# Tuning an antibody Fv against ForF

The starting design is an antibody Fv that sits against a helical face of ForF from Sulfurihydrogenibium. All three CDRs of the heavy chain (HC) touch the target, along with CDR-L1 and CDR-L3 of the light chain (LC). The structures and binding effects here are computed rather than measured, so they may be mistaken.

Target sequence: MELKEKLQKVQEKLENANINPDIDLEFFFFDENSNPLTKPYILVKYYPTETDVRESKIELSQSLLNEDVDNIVGFITFQIENFESEIDSVEFGGE

Starting Fv: VH: EVQLVESGGGLVKPGGSLKLSCAASGFTFSSYTMSWVRQTPEKRLEWVAMILSKTGATYYPDSVKGRFTISRDNAKNTLYLQMSSLRSEDTAMYYCARQDPGNRLEYWGQGTLVTVSS VL: DIQMTQSPASQSASLGESVTITCLASQTIKDYLAWYQQKPGKSPQLLIYAASNLADGVPSRFSGSGSGTKFSFKISSLQAEDFVSYYCQQGYSHRLTFGGGTKLEIK

A model of the two together, with the target as the first chain:
């Protein structure tokens, strides 16, 4: 599978798997000519309250990009949930 | 206090199936990612399944993918591991573990033994 | 998968000595490394997380360091109860992996 097609499938799966309305994802996979970036990444925006936003950057390493689509999606989903849980535990945990 | 209690282990023939349970108490079960980790007779630790708290997404290593299914019932505070097509190399102590922020396994149960032998 | 190479596999030491255990990751795991102690017949127990943070109730003679691919775990002033097994674990990837373990023996 070409890298462009792989990244398109990863993005499609993540957009269709939006599981928390308080999470927005911004995909930085392609340049203006639709060529894959050398260091693709995702910006995660978490809104734990109406007035708060927290951001995290998930970089896709070359070793990760050599894995199949499902493993790449799994890694990204894992990072998103860890980010969300760390914010929740630090700012809203232990009530 | 956080408690995790596994059950359902036993002796099974190769090719057989078994379902493990893990009863959780002392914390808000639905808020935590949960994992199953096994320890072989050679004392190696191997992660075998994970279920995320938010998405419910599940993950497996290649050694068990397609044969094991992790699931949870948040209403019953119970984690499950459905195992099928069991092999002798699946013989191990199976632990359930709560995954805490920072990607660490903070709490483990005492384990349930699965023996796969003819 | 990220391979965790833990060394040594076994180590002999005397009471009051210090020992160091090493884990090497096959790729960067940043600081997502945990250390566990396992006593015979018991489940593993967390000692160190995020490479260097002691878990609650863990004595200060235990310490951890490192980032990226090379990590160290040290026990200072060995006590009798410390002669058990230890494991490292990476949590950077959703496909969690453990080191092969180190058995610490009194001698």
């Amino acid at each position: 599978m070409e890298l462009k097609e792989k990244l398109q499938k990863v993005q499609e799966k993540l957009e269709n798997a939006n599981i928390n309305p308080d999470i927005d994802l911004e995909f930085f996979f392609f340049d203006e000519n639709s060529n894959p970036l050398t260091k693709p990444y995702i910006l995660v925006k978490y809104y734990p309250t109406e007035t708060d936003v927290r951001e995290s950057k998930i970089e896709l390493s070359q070793s990760l990009l050599n894995e199949d689509v499902d493993n790449i999606v799994g890694f990204i989903t894992f990072q998103i949930e860890n980010f969300e849980s760390e914010i929740d535990s630090v700012e809203f945990g232990g009530e | 206090e956080v408690q995790l209690v596994e059950s359902g282990g036993g002796l099974v023939k190769p090719g057989g199936s078994l379902k493990l349970s893990c009863a959780a108490s002392g914390f808000t079960f639905s808020s935590y990612t949960m994992s199953w980790v096994r320890q072989t007779p050679e004392k190696r630790l191997e992660w075998v399944a994970m279920i995320l708290s938010k998405t419910g997404a599940t993950y497996y290593p290649d050694s068990v993918k397609g044969r094991f299914t992790i699931s949870r019932d948040n209403a019953k505070n119970t984690l499950y591991l459905q195992m099928s097509s069991l092999r002798s190399e699946d013989t191990a102590m199976y632990y359930c573990a709560r995954q805490d922020p920072g990607n660490r396994l903070e709490y483990w149960g005492q384990g349930t033994l699965v023996t796969v032998s003819s | 998968d990220i391979q965790m190479t833990q060394s040594p596999a076994s180590q002999s030491a005397s009471l009051g000595e210090s020992v160091t255990i090493t884990c090497l990751a096959s790729q960067t795991i940043k600081d997502y490394l945990a250390w566990y102690q396992q006593k015979p017949g018991k489940s593993p127990q967390l000692l160190i997380y995020a490479a260097s943070n002691l878990a609650d109730g863990v004595p200060s003679r235990f310490s951890g360091s490192g980032s990226g691919t090379k990590f160290s775990f040290k026990i200072s002033s060995l006590q009798a109860e410390d002669f058990v097994s230890y494991y490292c674990q990476q949590g950077y990837s959703h496909r969690l992996t453990f080191g092969g373990g180190t058995k610490l023996e009194i001698k």

Numbering runs sequentially along each chain, without an antibody scheme. Binder residues carry HC or LC, and unprefixed residues belong to the target.

CDR-H2 gathers around target E81, hydrogen bonding to it through HC S53, HC K54 and HC T55. Target F78 lies against HC M50, HC L52, HC Q99, HC N103 and LC H94. CDR-L3 also covers F75, while CDR-H3 reaches E86.

## 1. HC S31→R

HC S31, in CDR-H1, has no stable contact with the target. Arginine here is predicted to be advantageous, and this variant becomes the current lead. HC R31 forms a salt bridge with E95, the target's last residue, and HC T28 gains hydrogen bonds to it too. The long, positive side chain probably draws this acidic tail toward the loop.

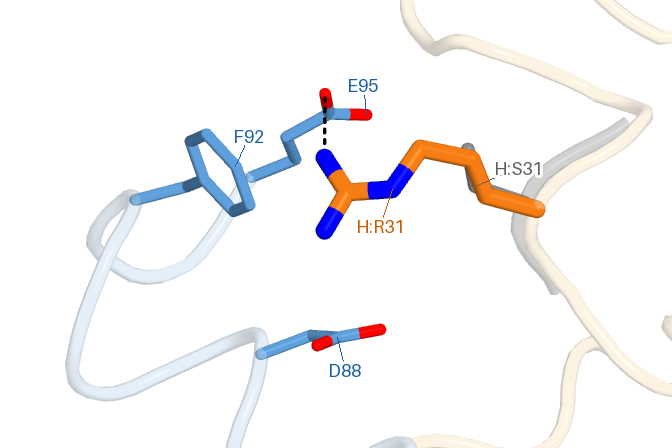
HC S31→R near target D88, F92 and E95, with the old side chain gray, the new one orange and target residues blue. Throughout, dashed lines are the polar contacts of just the one model drawn; the text goes by what most predictions agree on, which may be fewer bonds.

## 2. HC Y32→T and HC K54→N

HC Y32 in CDR-H1 rests against E95. HC K54 lies along E81 and E84 and forms salt bridges with E84 and D88. The pair is predicted to be damaging, so the lead stands. HC T32 loses touch with the target, HC T28 releases E95, and HC L52 comes off F78. HC N54 still holds E81 but cannot form salt bridges. A hydrogen bond gained between HC T33 and E81 apparently falls short of compensating. Either substitution could be responsible.

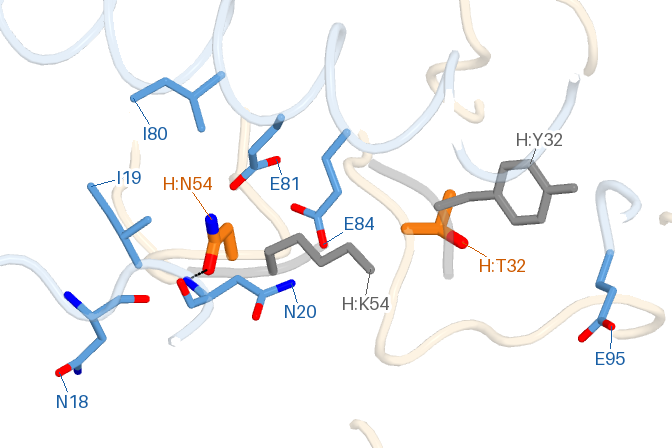
HC Y32→T and HC K54→N, with target residues including N20, E81, E84 and E95.

## 3. HC K54→R

This time only HC K54 changes, with its backbone bond to E81 and salt bridges to E84 and D88 at stake. The substitution is predicted to be severely damaging and is dropped. The variant has no reliable modelled pose, so contacts cannot explain the result. Keeping the positive charge seems insufficient.

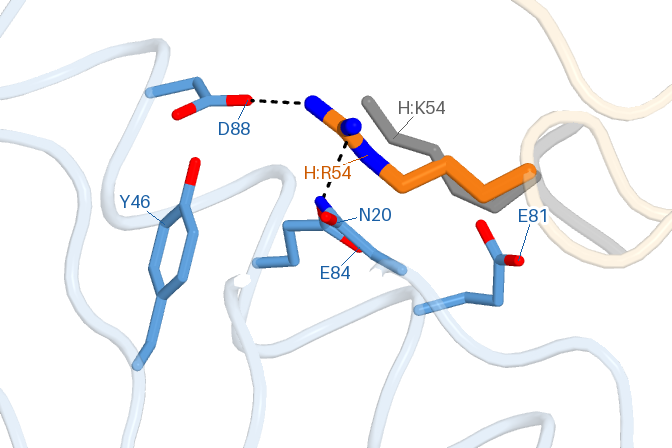
HC K54→R, shown with target N20, Y46, E81, E84 and D88.

## 4. HC M50→F

HC M50, at the base of CDR-H2, presses against F78. Phenylalanine is predicted to be highly damaging, and methionine stays. Again, no trustworthy pose emerges. One possibility is that a rigid ring cannot fit a space that flexible methionine adapts to.

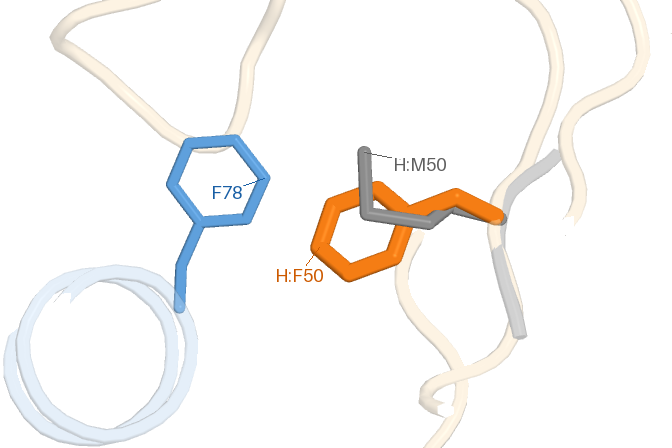
HC M50→F beside target F78.

## 5. LC H94→Q

LC H94 in CDR-L3 touches N71, G74, F75 and F78 and hydrogen bonds to the F75 backbone. Predicted to be advantageous, glutamine joins the current lead. It keeps the packing against G74, F75 and F78 but bonds to the N71 backbone, while HC Y59 gains a bond to the G74 backbone. A flexible amide may meet this helix's backbone more comfortably than a ring does.

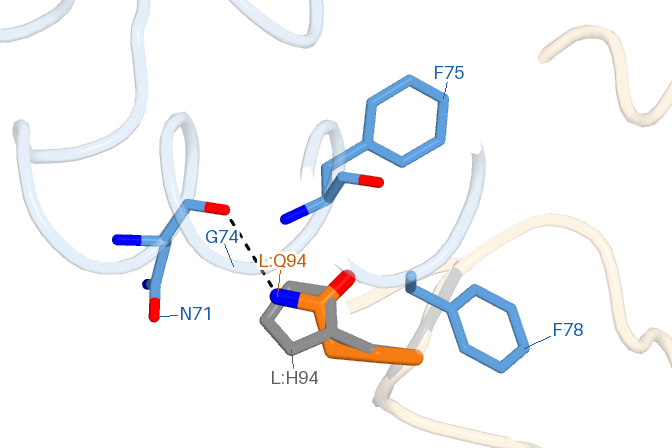
LC H94→Q among target N71, G74, F75 and F78.

## 6. HC K54→R

In the updated lead, HC K54 still lies along E81 and E84 and pairs with D88. Arginine is again predicted to be severely damaging and is not kept. This time there is a pose to inspect: HC R54 retains E81, touches N20 and forms its salt bridge with E84 instead of D88. Asparagine also lacked the D88 bridge, which suggests that lysine's value lies in placing a charge there.

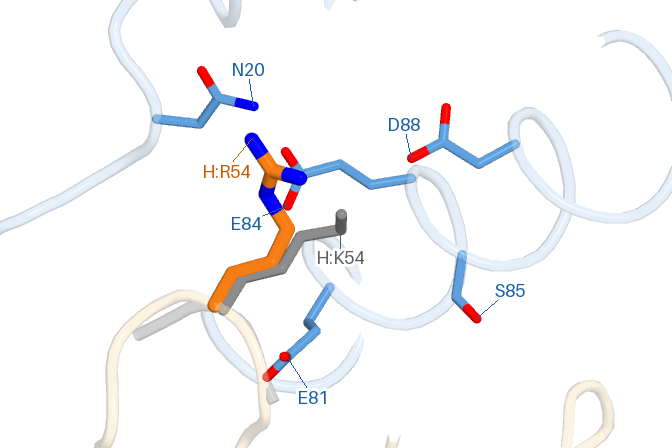
HC K54→R with target N20, E81, E84, S85 and D88.

## 7. HC P101→L

HC P101 in CDR-H3 nestles against S85 and E86. The change is predicted to be very damaging, so proline remains. Leucine only grazes S85, E86 and S89, and the pose shifts. HC G102 loses its backbone bond to E86, while HC R31 and HC Y32 lose E95. Proline probably holds the loop in a shape that seats the rest of the Fv.

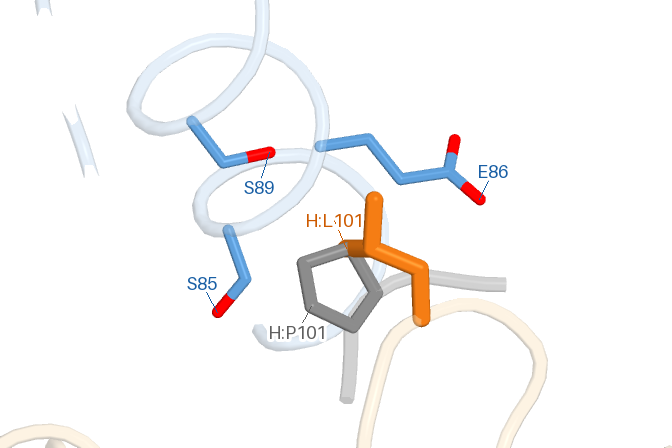
HC P101→L next to target S85, E86 and S89.

## 8. HC T33→Q and HC K54→R

HC T33 in CDR-H1 only brushes E81 in the current lead, whereas HC K54 engages E81, E84 and D88. Together the substitutions are predicted to be damaging, and neither is adopted. HC Q33 hydrogen bonds to N82, and HC R54 again trades the D88 bridge for one with E84. The penalty is smaller than for arginine alone on the same lead, so glutamine may offset some of it, though it is untested beside lysine.

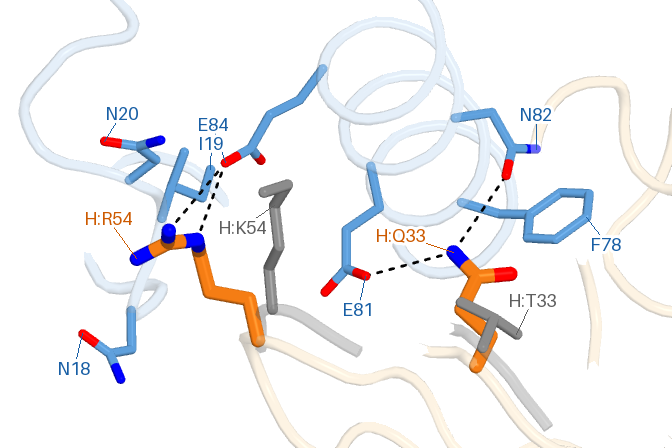
HC T33→Q and HC K54→R, with target residues including N20, F78, E81, N82 and E84.

## 9. HC S53→D and LC Q27→G

HC S53 hydrogen bonds to E81, and LC Q27 in CDR-L1 makes glancing contact with S63. This variant is predicted to be damaging and is set aside. HC D53 puts a negative charge close to E81, and LC G27 has no lasting contact. Replacing a hydrogen bond with repulsion is the likelier cause, although the two effects are not separated.

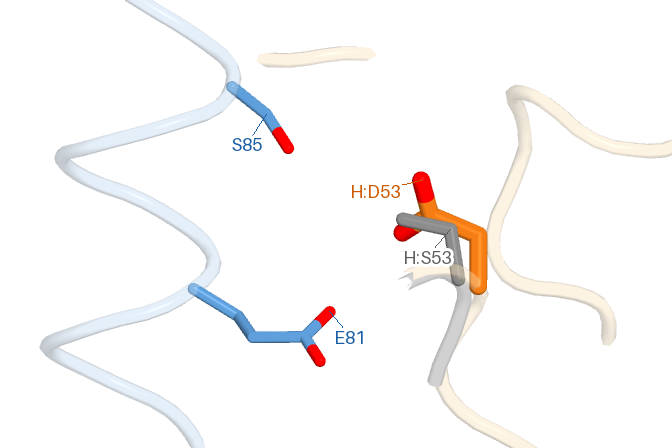
HC S53→D near target E81 and S85.

## 10. HC F27→I and LC S93→N

Both positions are lightly engaged: HC F27 in CDR-H1 skims E95, and LC S93 in CDR-L3 skims F75 and F78. The pair is predicted to be tolerated, with essentially no change, and the lead stays. HC I27 loses contact, LC N93 settles against F75, and HC G102 loses its bond to E86. Small gains and losses may cancel.

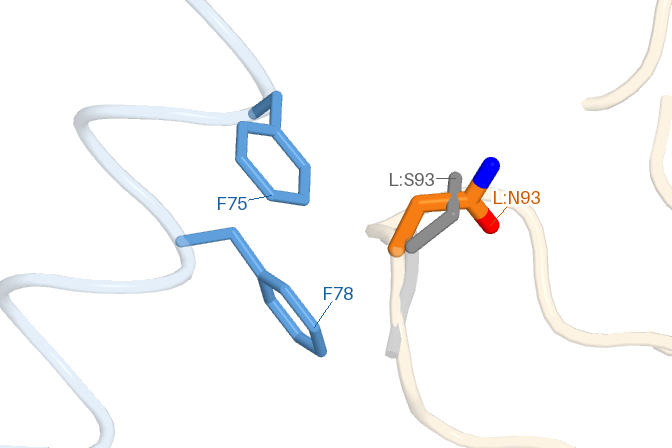
LC S93→N beside target F75 and F78.

## 11. LC L96→F

LC L96 in CDR-L3 makes no consistent target contact. Phenylalanine is predicted to be advantageous and is carried forward. Its ring reaches F78, plausibly filling space that leucine leaves open. That packing seems to outweigh losing the HC G102 bond to E86 and the packing of HC N103 against N82.

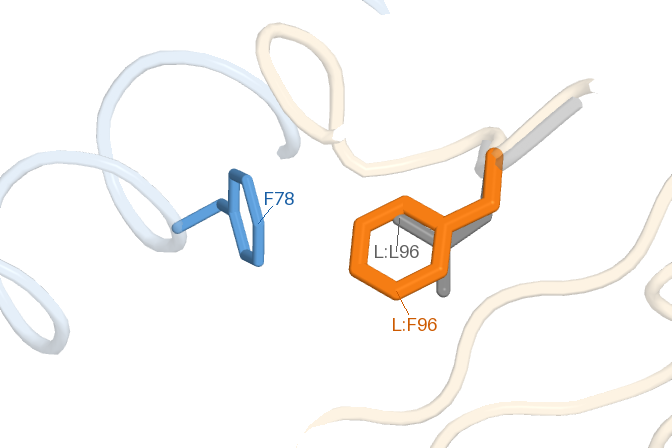
LC L96→F and target F78.

## 12. HC R31→P

HC R31 holds the salt bridge to E95 introduced in variant 1. Replacing it with proline is predicted to be strongly damaging, so arginine is retained. Proline hardly reaches E95, and both HC T28 and HC Y32 lose their hydrogen bonds to it. Besides removing the charge, proline may bend CDR-H1 out of a suitable shape.

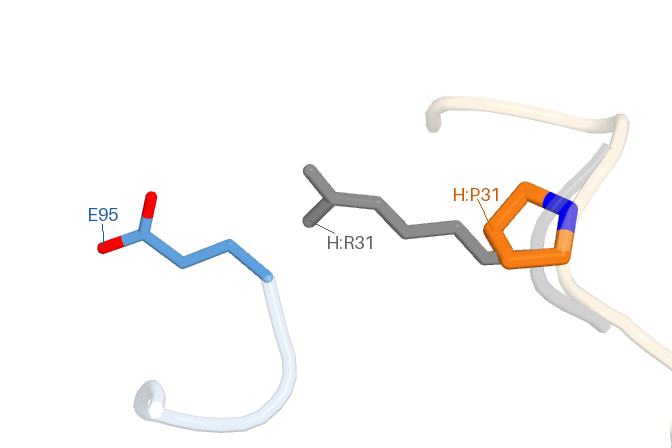
HC R31→P near target E95.

## 13. HC L52→Y

HC L52 in CDR-H2 lies against T77, F78 and E81. Tyrosine is predicted to be highly damaging and is discarded. It touches the same residues, but hydrogen bonds disappear elsewhere: HC T55 to E81, HC Y59 to G74 and HC Y32 to E95. The larger ring probably pushes other parts of the interface out of position.

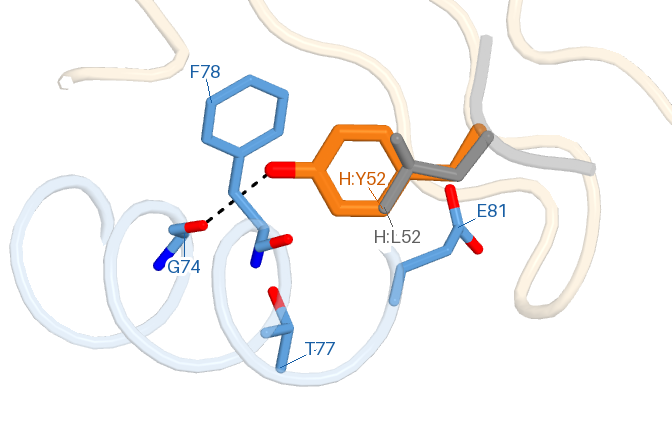
HC L52→Y with target G74, T77, F78 and E81.

## 14. HC R104→K

HC R104 belongs to CDR-H3 but has no persistent target contact. Lysine is predicted to be tolerated, with a neutral effect that leaves the lead unchanged. It also stays clear of the target, which likely explains the indifference. New packing of HC P101 against S89 and LC S93 against F75 brings no evident benefit.

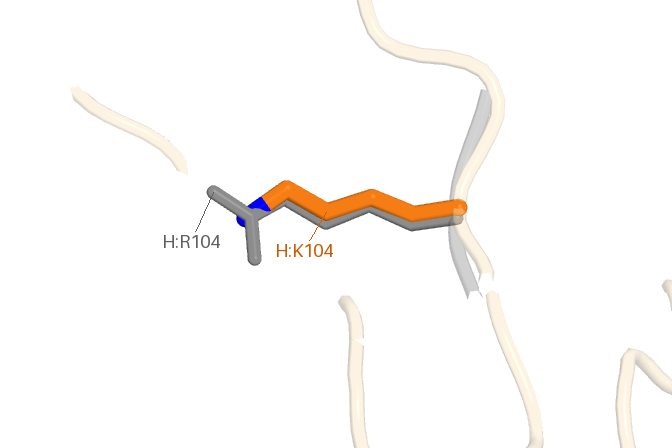
HC R104→K, with no target residue close enough to draw.

## 15. LC S93→G and LC F96→W

LC S93 lightly touches F75 and F78, and LC F96 rests on F78. The combination is predicted to be severely damaging and goes no further. Tryptophan still meets F78, while glycine only grazes F75, F78 and Q79. LC Q94 gains a bond to the F75 backbone, but HC Y59 loses its bond to G74. The indole may be too bulky, or glycine may loosen the loop; the contacts do not settle it.

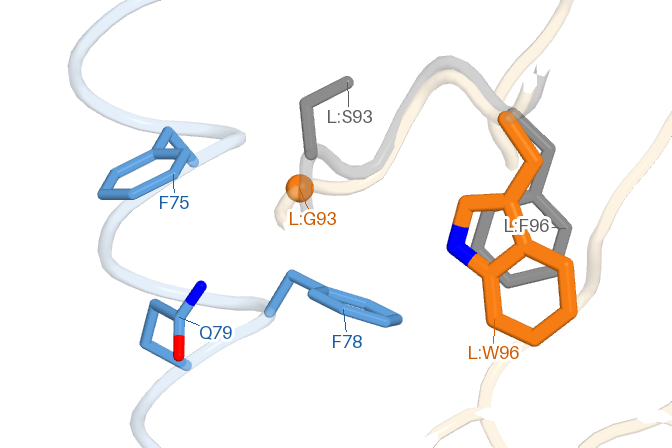
LC S93→G and LC F96→W near target F75, F78 and Q79.

## 16. LC Y92→F

LC Y92 in CDR-L3 leans on F75 and bonds to Q79 through its own backbone. Removing the hydroxyl is predicted to be tolerated, making little difference, and the lead keeps tyrosine. Phenylalanine preserves both interactions, so the ring and backbone appear to do the work.

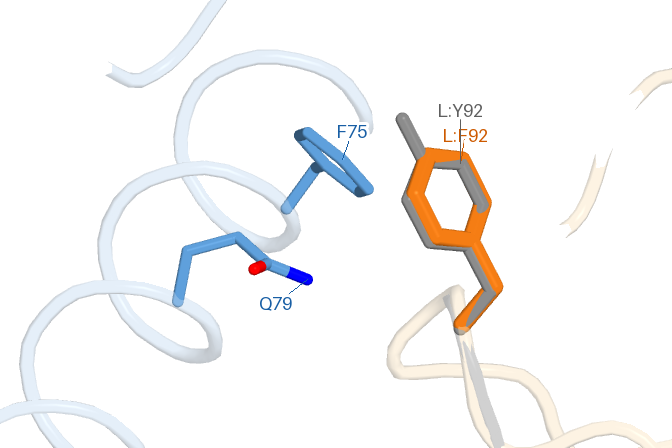
LC Y92→F beside target F75 and Q79.

## 17. HC T55→S and HC N103→G

HC T55 bonds to E81 through its backbone and side chain. HC N103 in CDR-H3 touches F78 and hydrogen bonds to N82. The pair is predicted to be advantageous and becomes the current lead. Serine keeps the E81 bonds, glycine barely reaches F78 and N82, and LC S93 gains packing against F75. Hydrogen bonds are lost from HC Y32 to E95, the HC S53 backbone to E81, and LC Q27 to S63. These contacts do not readily explain the gain. Smaller residues may relieve crowding, but neither substitution can be credited alone.

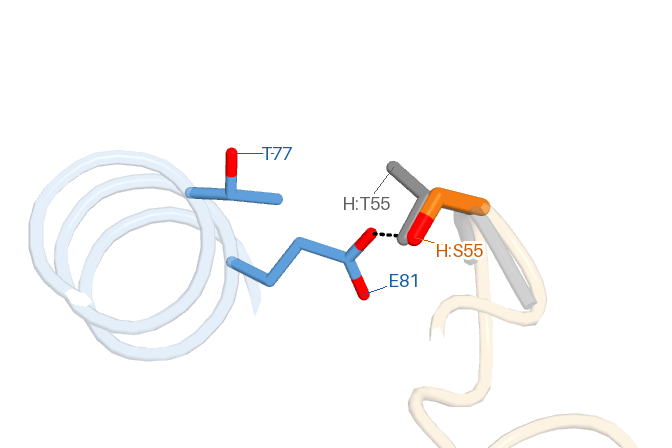
HC T55→S near target T77 and E81.

## The final design and what ForF wants

Variant 17 is the best overall and is predicted to be far better than the starting Fv. It carries HC S31→R, HC T55→S, HC N103→G, LC H94→Q and LC L96→F, and its interface is modelled with confidence.

Final Fv: VH: EVQLVESGGGLVKPGGSLKLSCAASGFTFSRYTMSWVRQTPEKRLEWVAMILSKSGATYYPDSVKGRFTISRDNAKNTLYLQMSSLRSEDTAMYYCARQDPGGRLEYWGQGTLVTVSS VL: DIQMTQSPASQSASLGESVTITCLASQTIKDYLAWYQQKPGKSPQLLIYAASNLADGVPSRFSGSGSGTKFSFKISSLQAEDFVSYYCQQGYSQRFTFGGGTKLEIK

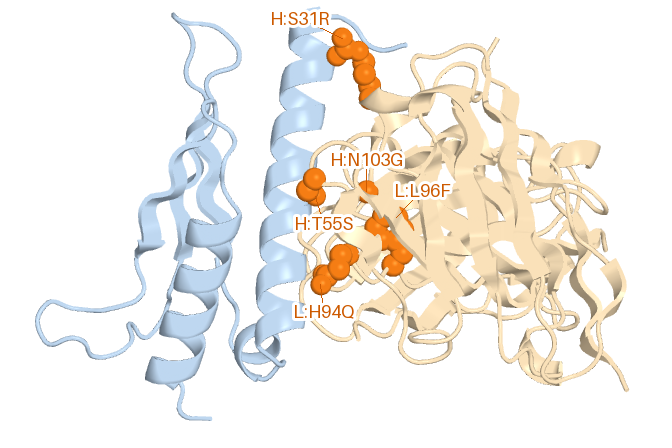
The final complex, with the target pale blue, the binder pale orange and side chains that differ from the start as orange spheres.

The predictions favor closely fitted packing around target F75 and F78: methionine at HC 50, leucine at HC 52, phenylalanine at LC 96, and tyrosine or phenylalanine at LC 92. Glutamine at LC 94 combines packing with a bond to the helix backbone.

Along the acidic stretch, they favor small hydroxyl side chains at HC 53 and HC 55 near E81, lysine at HC 54 for D88, and proline at HC 101 against S85 and E86. Glycine at HC 103 is supported only in combination with HC S55. Arginine is favored at HC 31, although its salt bridge is not among the final model's contacts, where HC F27, HC T28 and HC Y32 hold E95.

The predictions argue against aromatic rings at HC 50 and HC 52, arginine at HC 54, proline at HC 31 and leucine at HC 101. With less certainty, because each comes from a paired change, they also disfavor a negative charge beside E81 and tryptophan at LC 96.